The target is the bL12 C-terminal domain-containing protein from Actinomycetes: MASDSISTEQRLAAIEAKLDLLLAHLGIDQDAAPTVGAPPLTDRVPPNVTDPVLELVRGDKPIQAIKLYRELTGASLREAKTAVDALKAVVKAERR

The starting binder is a 118-residue nanobody, numbered sequentially along its chain: QVQLQESGGGLVQPGGSLRLSCIASGRTSSNNVIGWFRQVPGKERTFVSGIELGSGIAYYVNSVKGRFTISRDRAKNTVYLQMNSLKPEDTAVYYCAADDKHSDDSYWGQGTQVTVSS

The site is mostly helical. Target A83, A86, L87, A89, V90 and A93 form a hydrophobic strip, with the charged D85, K92 and E94 alongside. The nanobody lays framework residues F37, F47 and W108 against the V90 and A93 end, while its CDR2 and CDR3 loops cover the rest. Its Y60 and N62 hydrogen-bond to target T50 and D51. All structures and binding outcomes here are computed, not measured.

The first mutant, V33->L + E52->D, leaves predicted affinity about the same. Originally, V33 in CDR1 grazes target A86 and A89, and E52 in CDR2 rests on A86. The mutant cannot be placed reliably on the target, so its contacts are unknown, and the starting design remains the running best.

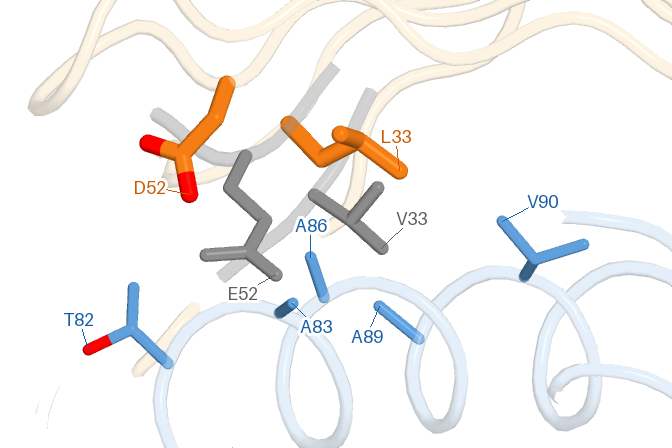
V33->L + E52->D near target A86 and A89, with old side chains in gray, new ones in orange and target residues in blue. Dashes in these pictures mark polar contacts in a single prediction; the text follows the consensus of the predictions, so the two can differ.

With I51->T + E52->I + G54->R, predicted affinity falls. Of these CDR2 positions, only E52 has much contact to begin with, though I51 brushes target L41. The mutant's pose is uncertain, leaving the loss unexplained.

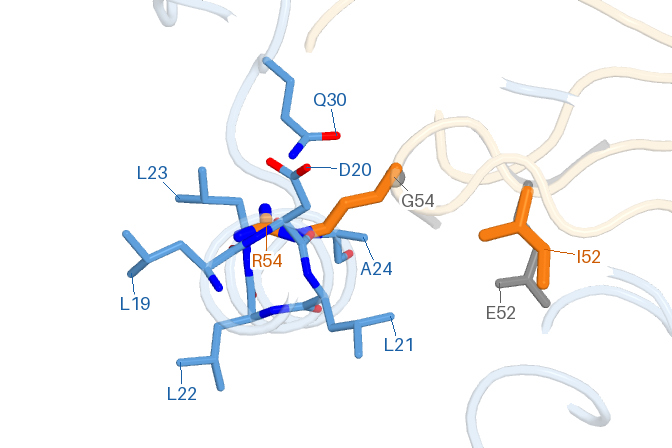
G54->R and E52->I overlaid on the earlier pose, with target L19 to A24 and Q30.

S29->D + V33->Y + S55->D is expected to hurt. S29 in CDR1 has no lasting contact, while S55 in CDR2 makes a backbone hydrogen bond to target R44. The edits add negative charge and put a large ring in place of the valine near target A86, but no dependable pose shows which change matters.

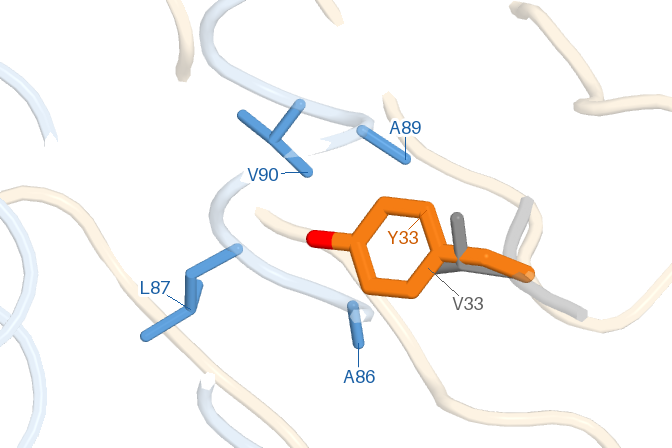
V33->Y overlaid on the earlier pose, beside target A86, L87, A89 and V90.

G56->L + S106->G is computed to be unfavorable. G56 in CDR2 skims target L41 and R44, and S106 in CDR3 skims A93. Removing or adding a glycine can change a loop's shape, although the mutant's placement is too uncertain to confirm that here.

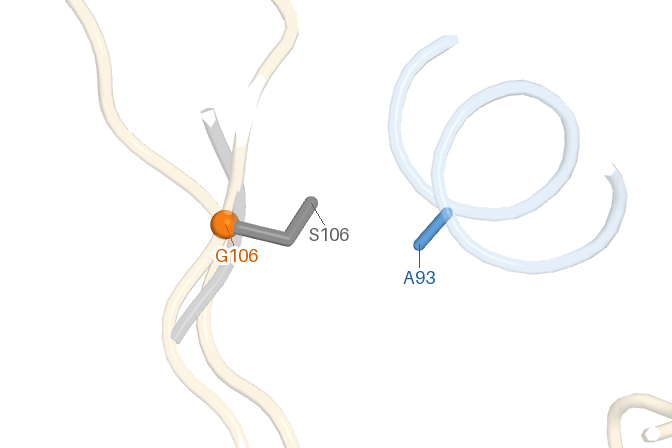
S106->G overlaid on the earlier pose, near target A93.

Next comes E52->Y + A58->L + Y59->W, and predicted affinity drops. All three edits enlarge CDR2, where Y59 already lies against target A83 and L87 and A58 grazes V45. Crowding is a possible cause, but again the pose is unresolved.

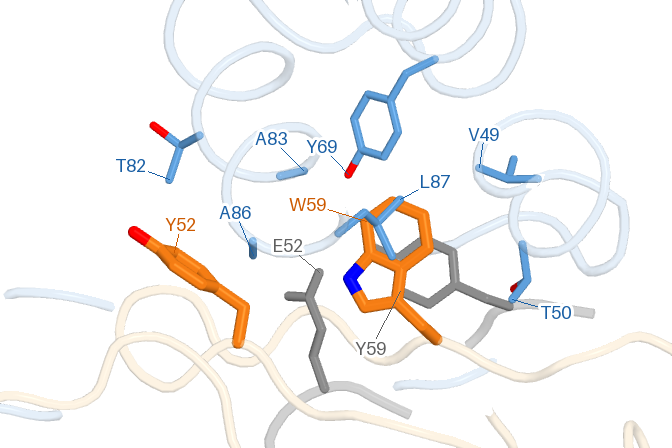
Y59->W and E52->Y near target T82, A83, A86 and L87.

For E52->D + D99->L + D100->G, predicted affinity rises sharply. In CDR3, D99 sat against target A89, whereas L99 covers A89, V90 and A93. G100 now brushes A89, and the shorter D52 only grazes T82 and A86. The nanobody shifts, bringing its K101 against target D85 and A86.

A likely explanation is that leucine suits the hydrophobic strip, where an aspartate would have to give up water for little return. Shedding two negative charges may also ease the approach to target D85. No edit is tested alone, so the three share the credit, and all carry forward in the new running best.

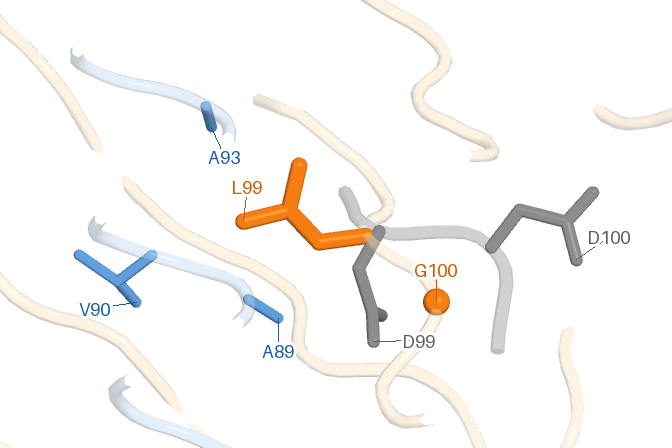
D99->L and D100->G beside target A89, V90 and A93.

Y59->N + G100->S + S106->T is expected to hurt. In the running best, Y59 spans target A83, A86 and L87, but asparagine keeps only L87. S100 gains a backbone hydrogen bond to target K92, and position 106 trades a light touch on R96 for one on A93. The shifted nanobody picks up packing on target T82 and L87 while its F37 loses E94. These gains apparently fail to cover the losses.

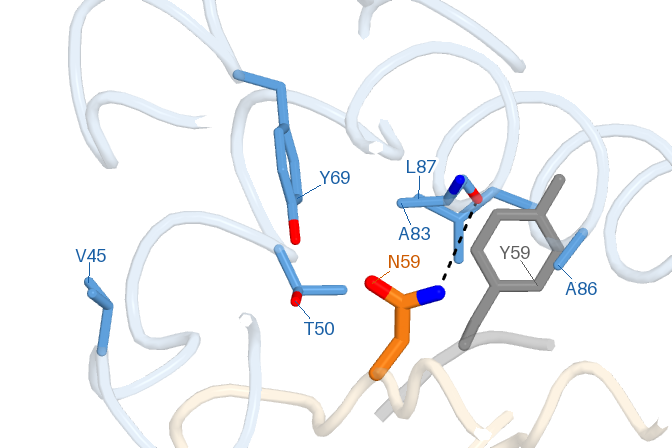
Y59->N near target A83, A86 and L87.

Predicted affinity falls steeply with V33->L + S106->D. Leucine rests on target A86 just as valine did, and D106 only skims A93. The visible damage is elsewhere in CDR3: as the pose moves, K101 leaves target D85 and A86, and D104 loses its salt bridge to target K92. Another acid beside the binder's D104 and D105 may unsettle the loop.

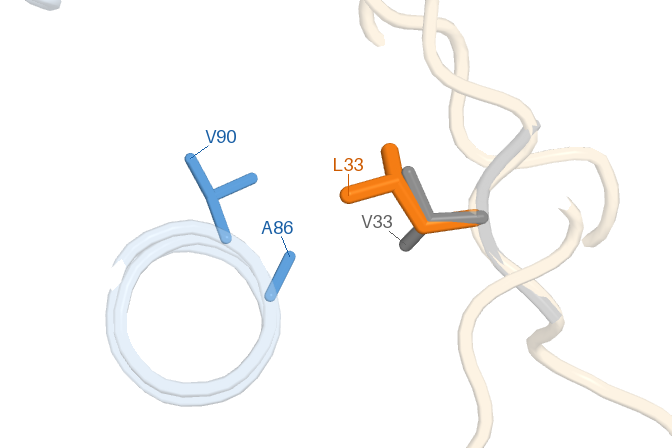
V33->L near target A86 and V90, with the old binder overlaid on the new pose.

Y59->T + G100->D is computed to be strongly unfavorable. Threonine holds target L87 but gives up A83 and A86, and the pose shifts. D100 grazes target A89 as glycine did, now bringing a charge to the edge of the hydrophobic strip. Either change could contribute.

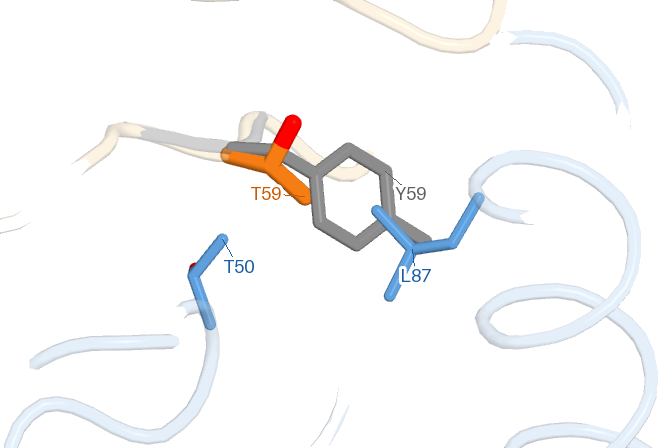
Y59->T near target T50 and L87, with the old binder overlaid on the new pose.

K101->I + H102->Y lowers predicted affinity. In a shifted pose, isoleucine still lies on target D85 and A86, but it lacks lysine's positive charge. Tyrosine loses the contact that H102 had with D85. This acidic spot on the target seems to prefer the original polar partners.

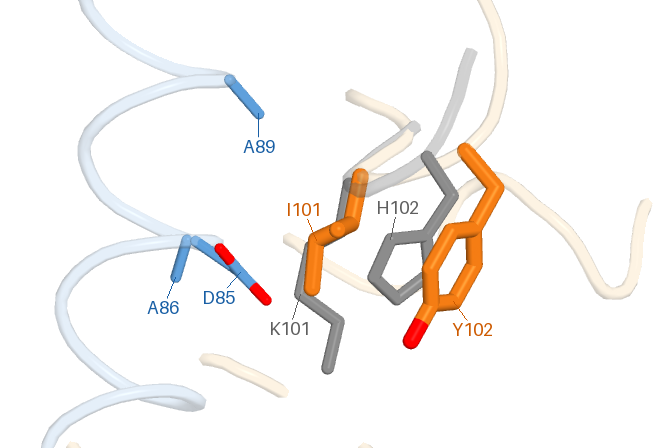
K101->I and H102->Y near target D85, A86 and A89, with the old binder overlaid on the new pose.

L99->P + S103->T is expected to hurt badly. It replaces the leucine covering target A89, V90 and A93, along with a serine that brushes K92. Proline has less reach and constrains the backbone, so it could disrupt CDR3, though there is no trustworthy pose to check.

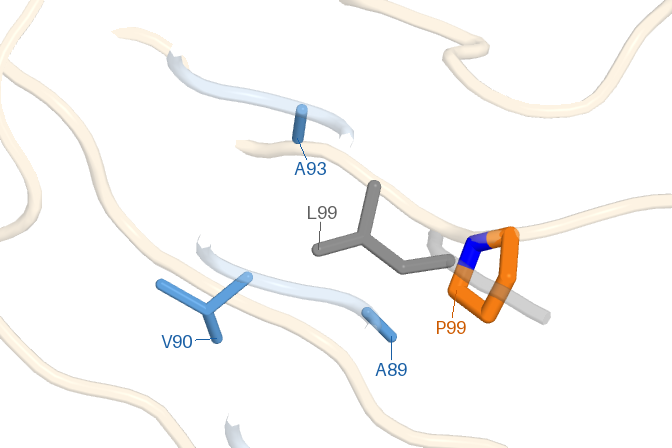
L99->P overlaid on the earlier pose, beside target A89, V90 and A93.

With I57->W + K101->Y + S106->R, predicted affinity declines. W57 in CDR2 only grazes target Y69, as isoleucine did. The pose shifts, and Y101 adds target T82 to D85 and A86. R106 lies along target K92, A93 and R96 and hydrogen-bonds to the K92 backbone. Repulsion between R106 and target R96, together with the loss of positive charge near D85, may outweigh the extra contact.

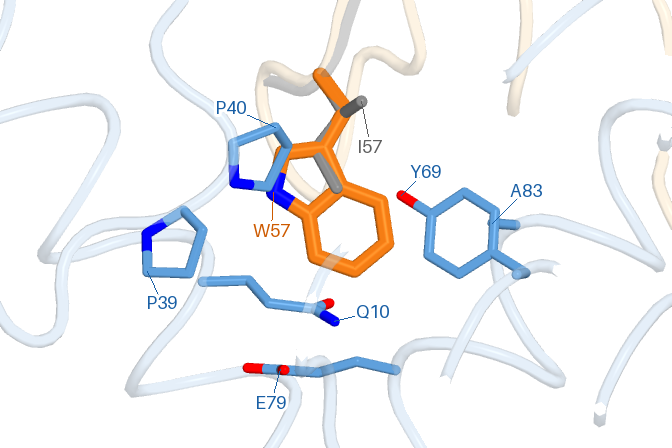
I57->W near target Y69, E79 and A83, with the old binder overlaid on the new pose.

Y59->V + L99->I + S106->D is computed to be very unfavorable. I99 reaches the same target residues as leucine, while V59 keeps A83 and L87 but loses A86. The pose moves, bringing D52 onto target T82 and I57 onto A83. D106 again just skims target A93, and again K101 loses its packing and D104 its salt bridge. That repeat casts suspicion on S106->D without isolating it.

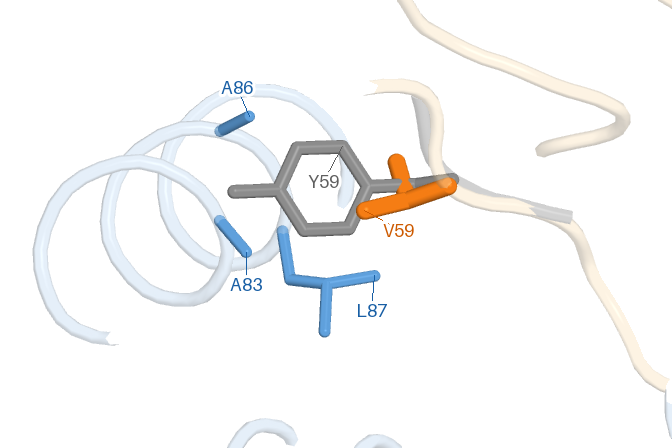
Y59->V near target A83, A86 and L87, with the old binder overlaid on the new pose.

N31->D + A58->T is expected to help. Neither position, in CDR1 and CDR2 respectively, has a lasting target contact before or after. Over in CDR3, however, H102 gains a hydrogen bond to target D85. The effect may be indirect, and the contacts do not show how it arises. Both edits join the running best.

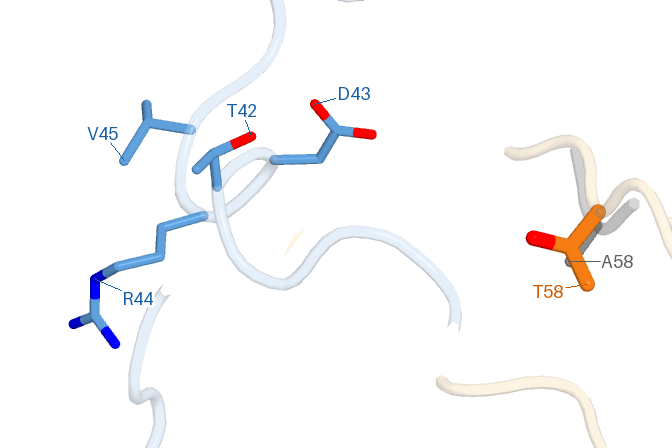
A58->T with target T42, D43, R44 and V45.

Predicted affinity plunges with S55->H + I57->H + H102->S. H55 settles onto target T82, which serine only brushed. But H57 loses the packing that isoleucine now has on target E79, and S102 loses the hydrogen bond to D85, perhaps because it is too short. Those losses plausibly outweigh the gain.

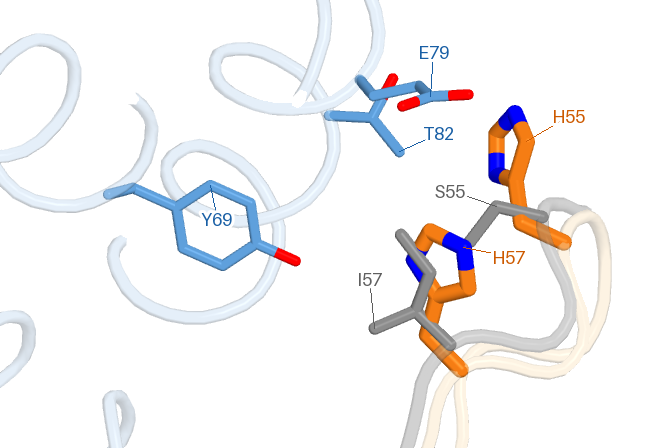
I57->H and S55->H near target Y69, E79 and T82.

D52->Y + Y59->F is computed to be unfavorable. Phenylalanine preserves the packing on target A83, A86 and L87, and Y52 leans on T82 more fully than aspartate did. Yet the bond between H102 and target D85 disappears. The added bulk at 52 may disturb CDR3, though the missing hydroxyl at 59 could also matter.

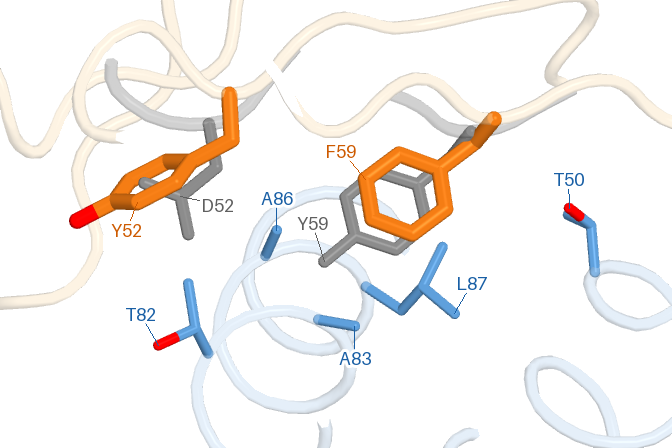
Y59->F and D52->Y near target T82, A83, A86 and L87.

The best design overall carries N31->D + E52->D + A58->T + D99->L + D100->G. Its predicted affinity is far above the start's, and its interface is modelled with confidence: QVQLQESGGGLVQPGGSLRLSCIASGRTSSDNVIGWFRQVPGKERTFVSGIDLGSGITYYVNSVKGRFTISRDRAKNTVYLQMNSLKPEDTAVYYCAALGKHSDDSYWGQGTQVTVSS

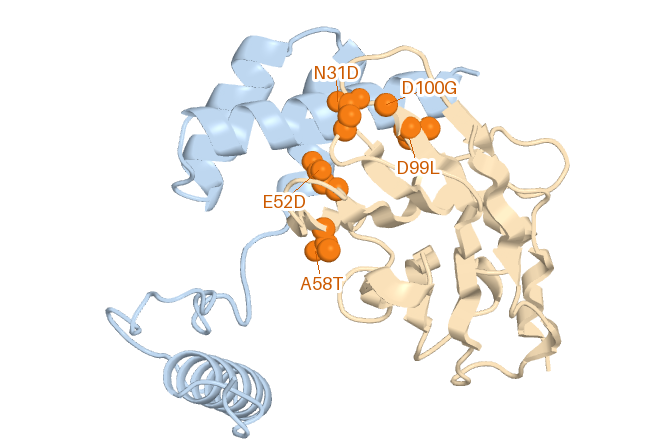
The final complex, with the target in pale blue, the binder in pale orange and side chains that differ from the start as orange spheres.

The predictions favor hydrophobic cover along the target's helical strip. That means leucine at binder position 99 over A89, V90 and A93, tyrosine at 59 over A83, A86 and L87, and valine at 33 on A86. The framework aromatics F37, F47 and W108 cover the V90 to E94 end, while Y60 and N62 hydrogen-bond around target T50 and D51.

At the edges, the predictions favor complementary polar groups: binder K101 and H102 beside target D85, and binder D104 paired with target K92. Positions 52, 100 and 106 do best here as the compact aspartate, glycine and serine. The changes to avoid, each seen only in combination with others, are a smaller side chain at 59, aspartate or proline at 99, either charge at 106, and anything that strips target D85 of its partners.